Designing a minibinder for a Rhodobacterales glycosyltransferase

The target was a glycosyltransferase family 2 protein from Rhodobacterales: MRVTSITPMKNEGPYILEWVAHNRMIGINDMLVFSNHCSDFTDVILERLDELGLVRHMINPSVRKQNARHHIELVRYVNELPRLRRSDWVTHIDADEFIRVKVGNGRLEDLVNAVPDADAISMSLRTFGCSGIDGILPDDGLVTETFRWRKDNNKSHAPVKYLARGGFPWTKFANNSPELAEPELCRVNWVNGDGTELPSEKIATPFKRLPPNMTAFGLVDIAHYTIRSFRGFLLQKDRGSANPIKGIKPTEPDLEDTMRYWDLYNCNEVEDEISKAGNPDLRGAVAELLKDTELADLHKASVNWHRMRAQELLKNKTYANIYRTILSRHEEVFPKVVSQIDDRFA

The starting binder was: MSEDNKFVLNKIEEIEKEYKDYPKVMKLLEELKKEVKSEGDVDLRSVAKELYPIVYELFKLGVDLSFLQDILYEVLVRSNEKKYEEEEEE

Co-folded model of the target and the binder:
């Protein structure tokens, strides 16, 4: 079973090896990863992974076009490649998204076998907060073990990603849903995260979210680690928009906009049972990747770059104010999920 | 000499000027420069791989890497042009 994934990436160096190890373990065997002007060794980590046959790394094709938006151009480019339609399954996933299959041995094959007639599976995201973690994770730290607190339930529309048959006649493999040519004439079997069929009026137009009554997590979900510590959040704001206009520098973040984002994504309402249990097999897989001395050295360099950059950002008045504000807000809203400041790194 | 060779030699000179006080870096750059001058068309993927040890040495010393990282990016972008055609032909 060939599963092709599509991922844009910028300055994710500390997180790449865990994410790649996880994707391989669940059965993603054709990872297309596109880097956007990196400063933290992300692109050279990806080049080494390409040499080892673990990913296919490319520079985002937006570099070839003036004024192109990175994400829009990426989606346009990959949809012109024969590779997606030759795959058994296609998915778009971000570097902070971890697909979790809840049947069989936790593999995508097990998910597909649980819904054998599905042409597409909409997978609902579970939003994870910072879990009160302040600093950049250590060299051996795992995102999936460290950030254990998440949103309790979805009382509003929840974002989705998908797994879709490559050979089904979609007009487009868009970021959040595949698109149908003639939805009123097309017979498609499209299910949610429980294997429940989605209504034809919902799938008739592209969508990025599902309402609460269509959102389910029983067969599959996606752990979404949007905020990877207080200091990691500063680095996220330092990267700017997920789809920046090429050649235009990001401006400093606006506090009000930043706090709206923080309040939306710093969800620490319940401790996730899967995260709490840990994953020794994933930790073993990451350790195996680190036996490659180039990857080990690059990984350590990327972690140290993020630490040094975060310390530099805290000297800037705007970022220092954001940092103090998110600390205060987190303690106000989640007083039982307290910040863990490491004095050795302060 | 090819356009790629001229591109690489110009970038080596920029790096030498910026990091002249680091003997280990200067030695690595001299070796790279020798290879670029002694062969036919340069392989940009090989150049990127040879720049990485220099980036890593400077990083271990706590030196500001922004200048060298930008040069490495320019080399990677140029070396990646071939990959787009490879994927379109598959």
């Amino acid at each position: 079973m060939r599963v092709t994934s599509i991922t844009p990436m910028k300055n994710e160096g500390p997180y790449i090896l865990e994410w790649v190890a996880h994707n391989r373990m669940i059965g993603i065997n054709d990872m297309l990863v596109f880097s956007n002007h990196c400063s933290d060794f992300t692109d050279v980590i990806l080049e080494r992974l390409d040499e080892l046959g673990l990913v296919r790394h490319m520079i985002n094709p937006s570099v070839r076009k003036q004024n192109a938006r990175h994400h829009i151009e990426l989606v346009r480019y990959v949809n012109e490649l024969p590779r997606l339609r030759r795959s058994d399954w296609v998915t778009h996933i971000d570097a902070d998204e971890f697909i979790r299959v809840k049947v069989g041995n936790g593999r995508l094959e097990d998910l597909v076998n649980a819904v054998p007639d599905a042409d597409a599976i909409s997978m609902s995201l579970r939003t994870f907060g910072c879990s009160g973690i302040d600093g950049i994770l250590p060299d051996d730290g795992l995102v999936t073990e460290t950030f254990r607190w998440r949103k309790d339930n979805n009382k509003s529309h929840a974002p989705v990603k998908y797994l879709a048959r490559g050979g089904f006649p979609w007009t487009k493999f868009a970021n959040n849903s595949p698109e149908l040519a003639e939805p009123e004439l097309c017979r498609v079997n499209w299910v949610n995260g429980d294997g429940t069929e989605l209504p034809s009026e919902k799938i008739a137009t592209p969508f990025k979210r599902l309402p609460p009554n269509m959102t389910a997590f029983g067969l599959v979900d996606i752990a979404h680690y949007t905020i990877r510590s207080f200091r990691g959040f500063l680095l996220q704001k330092d990267r700017g928009s997920a789809n920046p206009i090429k050649g235009i520098k990001p401006t400093e973040p606006d506090l009000e906009d930043t706090m709206r984002y923080w309040d939306l994504y710093n969800c620490n309402e319940v401790e996730d049972e899967i995260s709490k249990a840990g994953n020794p097999d994933l930790r073993g897989a990451v350790a195996e990747l680190l036996k490659d001395t180039e990857l080990a050295d690059l990984h350590k360099a990327s972690v140290n770059w993020h630490r040094m950059r975060a310390q530099e950002l805290l000297k800037n008045k705007t970022y220092a104010n954001i940092y103090r504000t998110i600390l205060s807000r987190h303690e106000e809203v989640f007083p039982k999920v307290v910040s863990q400041i490491d004095d050795r790194f302060a | 000499m090819s356009e790629d060779n001229k591109f690489v030699l110009n970038k080596i000179e920029e790096i030498e000027k910026e990091y002249k006080d680091y003997p280990k870096v200067m030695k690595l750059l001299e070796e790279l420069k020798k290879e670029v001058k002694s062969e036919g068309d340069v392989d940009l993927r090989s150049v990127a791989k040879e720049l990485y040890p220099i980036v890593y040495e400077l990083f271990k010393l706590g030196v500001d890497l922004s200048f060298l990282q930008d040069i490495l990016y320019e080399v990677l972008v140029r070396s990646n042009e071939k990959k787009y055609e490879e994927e379109e032909e598959e």

Every structure and effect described here was computed, and none was measured.

The first trial made Y73R and Y84I in the binder's fourth helix. Y73 had rested on target H37 and I59, while Y84 lay against target M58, P61, R64 and Y77 and hydrogen bonded to the backbone of I59. The pair was predicted to strongly disfavor complex formation. R73 kept only H37, and I84 only Y77. Losing the broad rings probably stripped this surface of much of its cover.

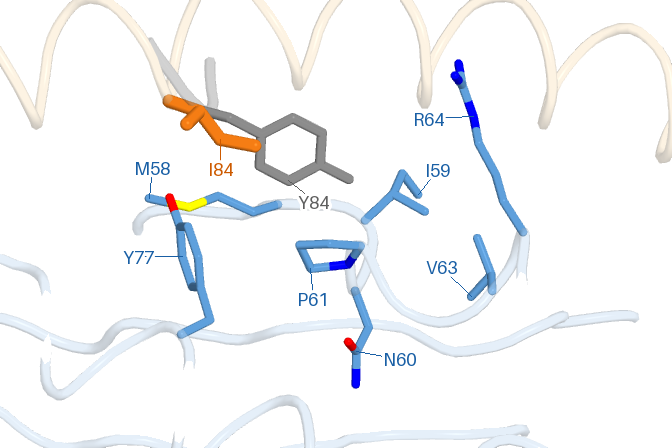
Y84I is shown with target M58, I59, P61, R64 and Y77, with the old side chain gray, the new one orange and target residues blue. Throughout, dashed lines are the polar contacts of just the one model drawn; the text counts only contacts that most of the models share.

The second trial made Q69S and K83Y. Q69 had hydrogen bonded to the backbone of target S39, and K83 had formed salt bridges with target E47 and D50. With these mutations, the complex was expected to form far less readily. No reliable pose emerged, so we can only infer that serine was too short, or that the acidic patch missed its lysine.

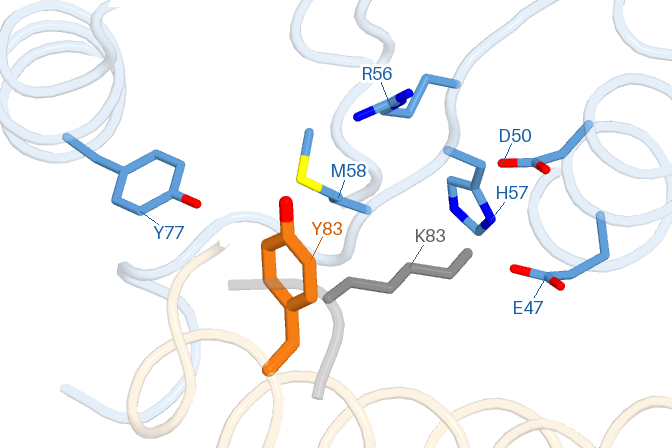
K83Y is shown with target E47, D50, R56, H57 and M58.

The third trial combined F59L, N80I, E87V and E88D. Binder F59 had touched target N304, W305 and M308, N80 had hydrogen bonded to the backbone of target I59, and the glutamates had paired with target R56, R83 and R64. The predicted effect on binding was a large reduction. The binder shifted, and although I80 touched target E47, H57, M58 and I59, the hydrogen bond and those salt bridges were gone. Added packing apparently could not replace them.

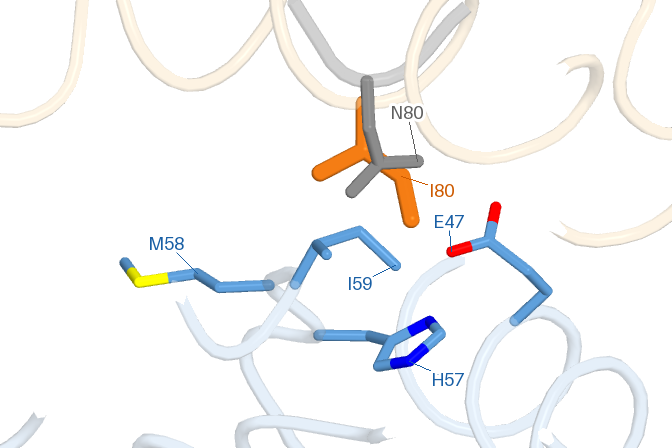
N80I is shown with target E47, H57, M58 and I59.

The fourth trial made Y73N and L76A, where the tyrosine had covered target H37 and I59 and the leucine had met target D43. In the prediction, these heavily disfavored the complex. N73 only grazed target C38, and A76 touched I59 instead of D43. Shrinking both side chains plausibly left the helix poorly packed.

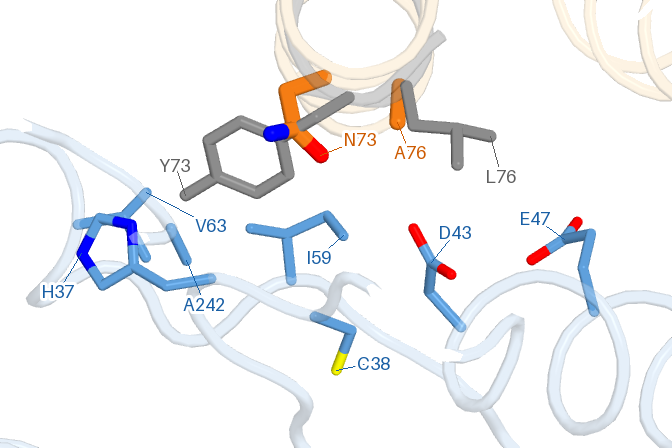
Y73N and L76A are shown with target H37, C38, D43 and I59.

The fifth trial combined D70A, L76K, N80V and Y84T. D70 had only brushed target H37, but L76 had met target D43, and N80 and Y84 had both bonded to the I59 backbone. The complex was predicted to form much less readily. The binder found no dependable placement, perhaps because several neighboring supports changed at once.

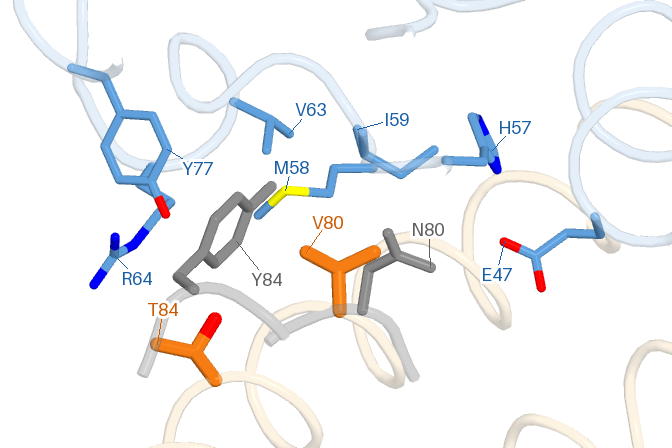
Y84T and N80V are shown with target M58, I59, R64 and Y77, with the variant laid onto the parent's pose.

The sixth trial made K49R, at a third-helix lysine that had paired with target E51, and N80Y, at the asparagine bonded to target I59. Against the parent, predicted binding fell sharply. No trustworthy pose was found. Since arginine kept the charge, I would suspect a bulky ring forced against the target backbone, though neither mutation was tried alone.

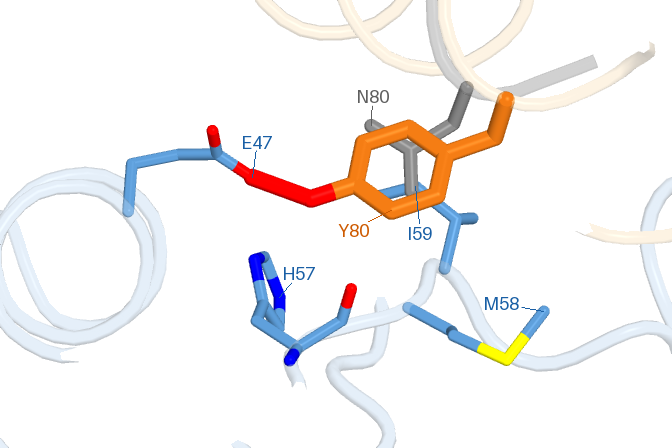
N80Y is shown with target E47, H57, M58 and I59.

The seventh trial combined D70Y, L76K, N80D and E88Q. The old residues had, respectively, grazed target H37, touched D43, bonded to I59 and paired with R64. The set was computed to strongly disfavor complex formation. Again the pose was uncertain. One possibility was that the new charges at binder positions 76 and 80 were costly to bury.

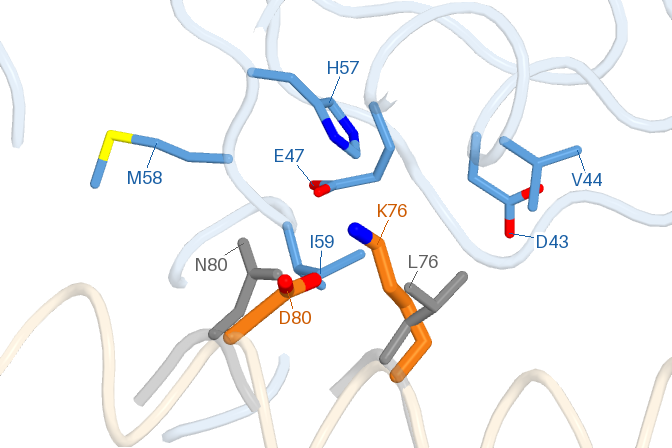
L76K and N80D are shown with target D43, E47, M58 and I59, with the variant laid onto the parent's pose.

The eighth trial combined Y56D, Y84W, E86K and E88R. Y56 had touched target A301, Y84 had spanned the patch around target P61, and E86 and E88 had paired with target R56 and R64. The complex was expected to form less readily. W84 preserved the tyrosine's contacts and added target V63, and R88 found target E80, but D56 and K86 made no lasting contact. Those losses may have outweighed the gains.

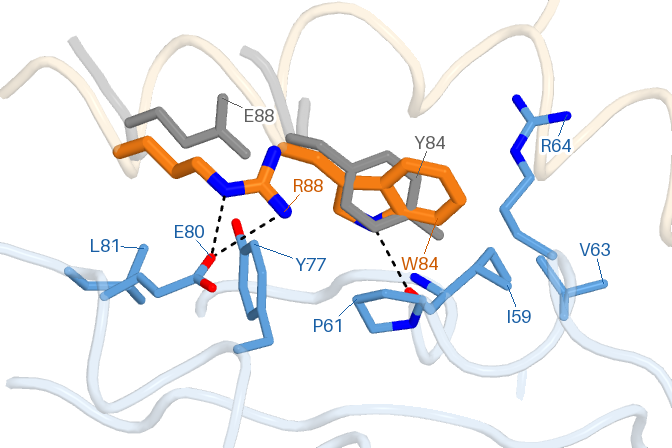
Y84W and E88R are shown with target I59, P61, V63, R64, Y77 and E80.

The ninth trial made Y52R and E88K. Y52 had leaned on target L298, and E88 had paired with target R64. The predicted effect on binding was an improvement, and this design became the parent. R52 lay against target V44 and bridged E51 and E294, despite the nearby positive R48. K88 rested on target Y77 and paired with E80. Long, positive side chains seemed to suit both sites, offering a stem for packing and a tip for the acids.

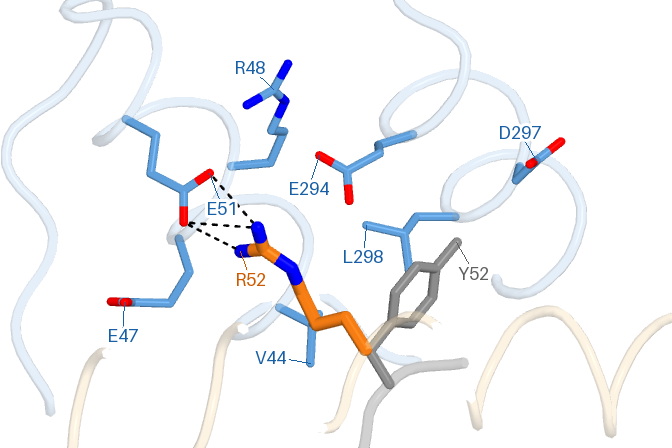
Y52R is shown with target V44, R48, E51, E294 and L298.

The tenth trial made L76E and Y84V. In the new parent, L76 had touched target D43, E47 and I59, and Y84 still stretched from M58 to Y77. The pair was predicted to weigh heavily against complex formation. E76 put a negative charge beside target D43, and V84 held only Y77. Repulsion and lost packing probably both contributed.

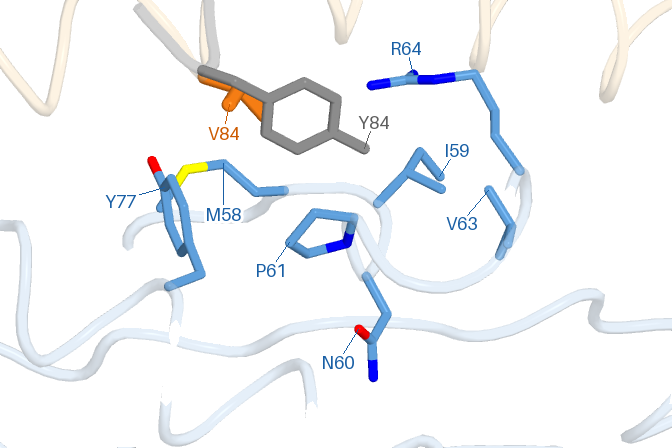
Y84V is shown with target M58, I59, P61, R64 and Y77.

The eleventh trial made A48I and K49S in the third helix. A48 had lacked a stable partner, and K49 had been resting on target E51 without its earlier salt bridge. The complex was expected to form more readily, and both mutations were carried forward. I48 reached target E47, while S49 only skimmed E51. The larger hydrophobic group may have filled spare room, with little lost by shortening the lysine.

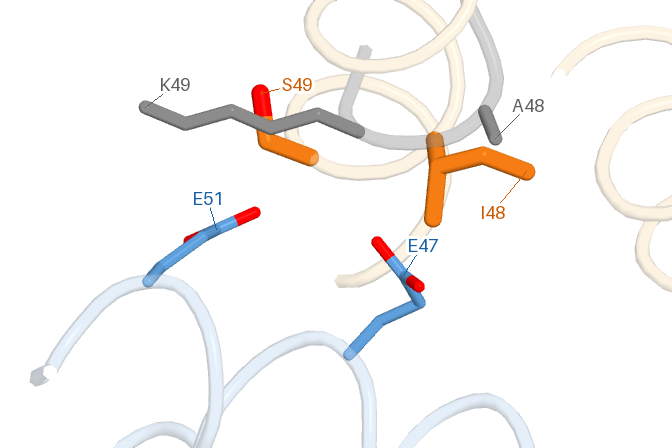
K49S and A48I are shown with target E47 and E51.

The twelfth trial combined R45H, V55M, Y56D and E85Y. R45 had bridged target E47 and D50, V55 had touched F41 and L298, Y56 had rested on D297, and E85 had grazed R64. The computed effect was a steep reduction in binding. H45 kept only a hydrogen bond to E47, M55 lost L298, and Y85 found no regular partner. D56 faced the like charge of target D297, a plausible part of the cost.

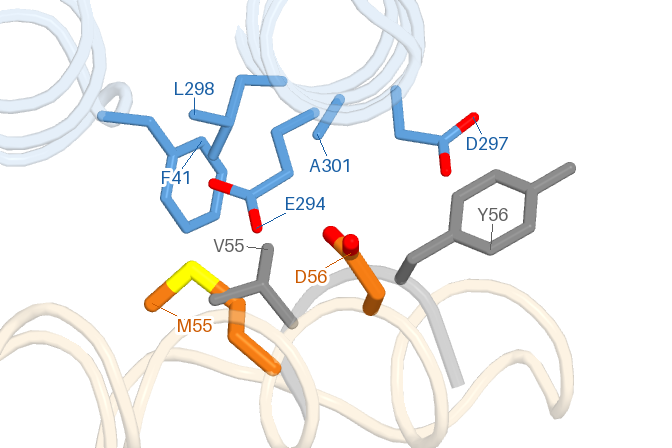
V55M and Y56D are shown with target F41, D297 and L298.

The thirteenth trial made E81F and Y84M. E81 no longer had a consistent partner, while Y84 retained its broad patch and its bond to target I59. The mutations likely disfavored complex formation, by the prediction. F81 reached target R64, and M84 kept much of the packing but lost R64 and the I59 hydrogen bond. A flexible chain was perhaps an incomplete substitute for the ring.

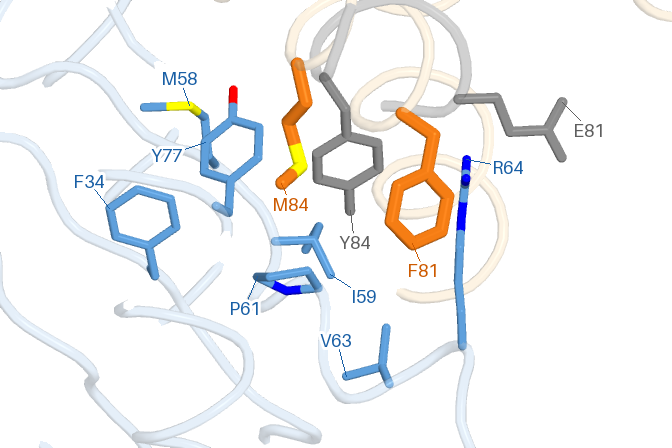
Y84M and E81F are shown with target M58, I59, P61, R64 and Y77.

The fourteenth trial combined L76I, N80S, E81F and E90R. L76 had touched target D43, E47 and I59, N80 had bonded to the I59 backbone, E81 had been free, and E90, at the binder's tail, had paired with target R56 and R83. The complex was predicted to form more readily, making this the parent. I76 added target V44, S80 preserved the hydrogen bond, and F81 covered target V63 and R64. Better packing may have outweighed placing R90 near the target's arginines, though no mutation could be credited alone.

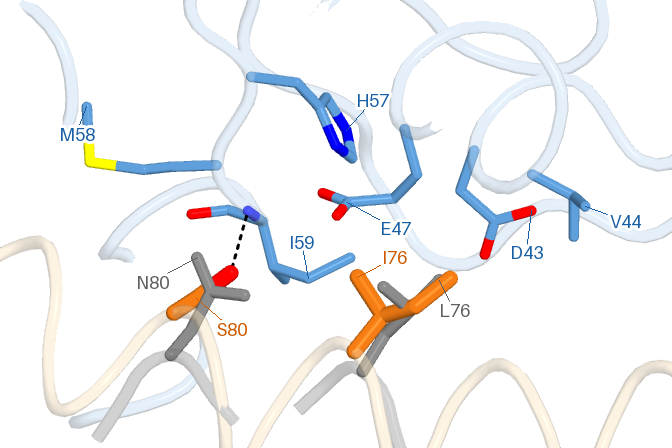
L76I and N80S are shown with target D43, V44, E47, M58 and I59.

The fifteenth trial made I76M and S80Q. I76 had sat among target D43, V44, E47 and I59, and S80 against M58 and I59. Relative to the parent, modelled binding dropped substantially. M76 lost E47, Q80 kept the serine's contacts, and binder V77 slipped off target I59. Such modest changes did not fully explain the drop, although longer side chains may have crowded the fit.

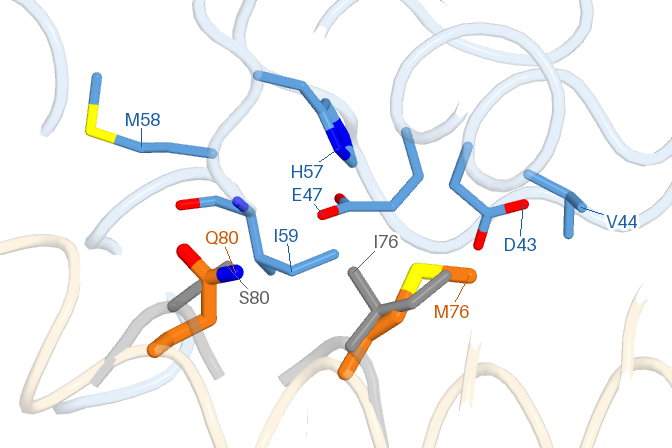
I76M and S80Q are shown with target D43, V44, E47, M58 and I59.

The sixteenth trial combined S49K, P53R, Q69R and K88N. S49 had hydrogen bonded to target E51, P53 had grazed E294, Q69 had bonded to C38 and D43, and K88 had paired with E80. These were predicted to strongly disfavor the complex. R69 gained a salt bridge with target D43, but K49 sat near the positive R48, R53 found no partner, and N88 lost E80. The new bridge apparently could not compensate.

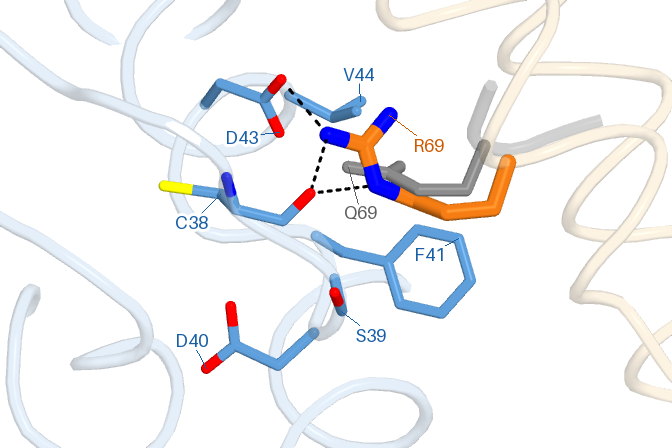
Q69R is shown with target C38, S39, F41 and D43.

The seventeenth trial made R52W and F81Y. R52 had bridged target E51 and E294, and F81 had covered target V63 and R64. The complex was expected to form far less readily. W52 lay against target D297 and A301 instead, and Y81 lost V63. The missing salt bridges were a likely cause, though the added hydroxyl may also have mattered.

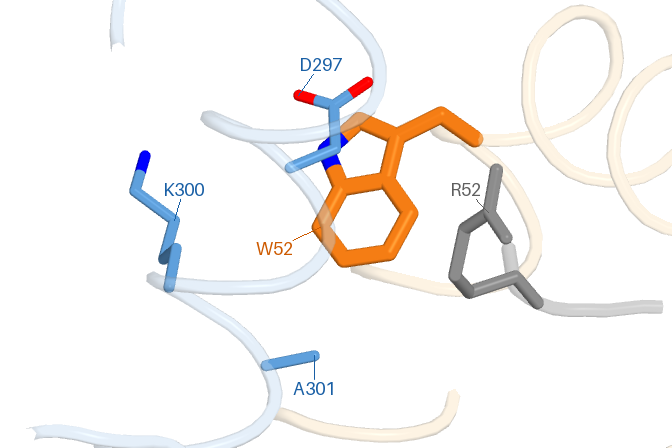
R52W is shown with target D297, K300 and A301, with the old binder laid onto the new pose.

The best design was therefore that of the fourteenth trial, with a confidently modelled interface and predicted binding far better than the start. It carried A48I, K49S, Y52R, L76I, N80S, E81F, E88K and E90R: MSEDNKFVLNKIEEIEKEYKDYPKVMKLLEELKKEVKSEGDVDLRSVISELRPIVYELFKLGVDLSFLQDILYEVIVRSSFKKYEEEKER

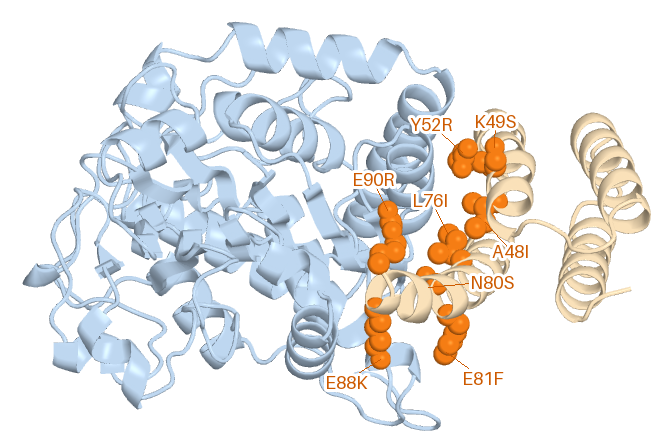
The whole final complex is shown with the target pale blue, the binder pale orange and the side chains that differ from the start as orange spheres.

So what did this target want? Mutations always came in groups, so these preferences are inferences. The predictions favored a fourth helix packed around target I59, with tyrosines at binder positions 73 and 84, a branched hydrophobic residue at 76, a small neutral hydrogen bonder at 80, and phenylalanine at 81. Around that core, they favored keeping binder Q69 by the target's C38 loop and E87 by its arginines, and supplying positive side chains for its acids: R52 for E51 and E294, K83 for E47 and D50, and K88 for E80. On the third helix, they favored I48 with a small neighbor at 49, and keeping V55, Y56 and F59 against the target. They argued against removing the rings at 73 and 84, placing charge at 76 or bulk at 80, and putting aspartate at 56, near an acid of the target's own.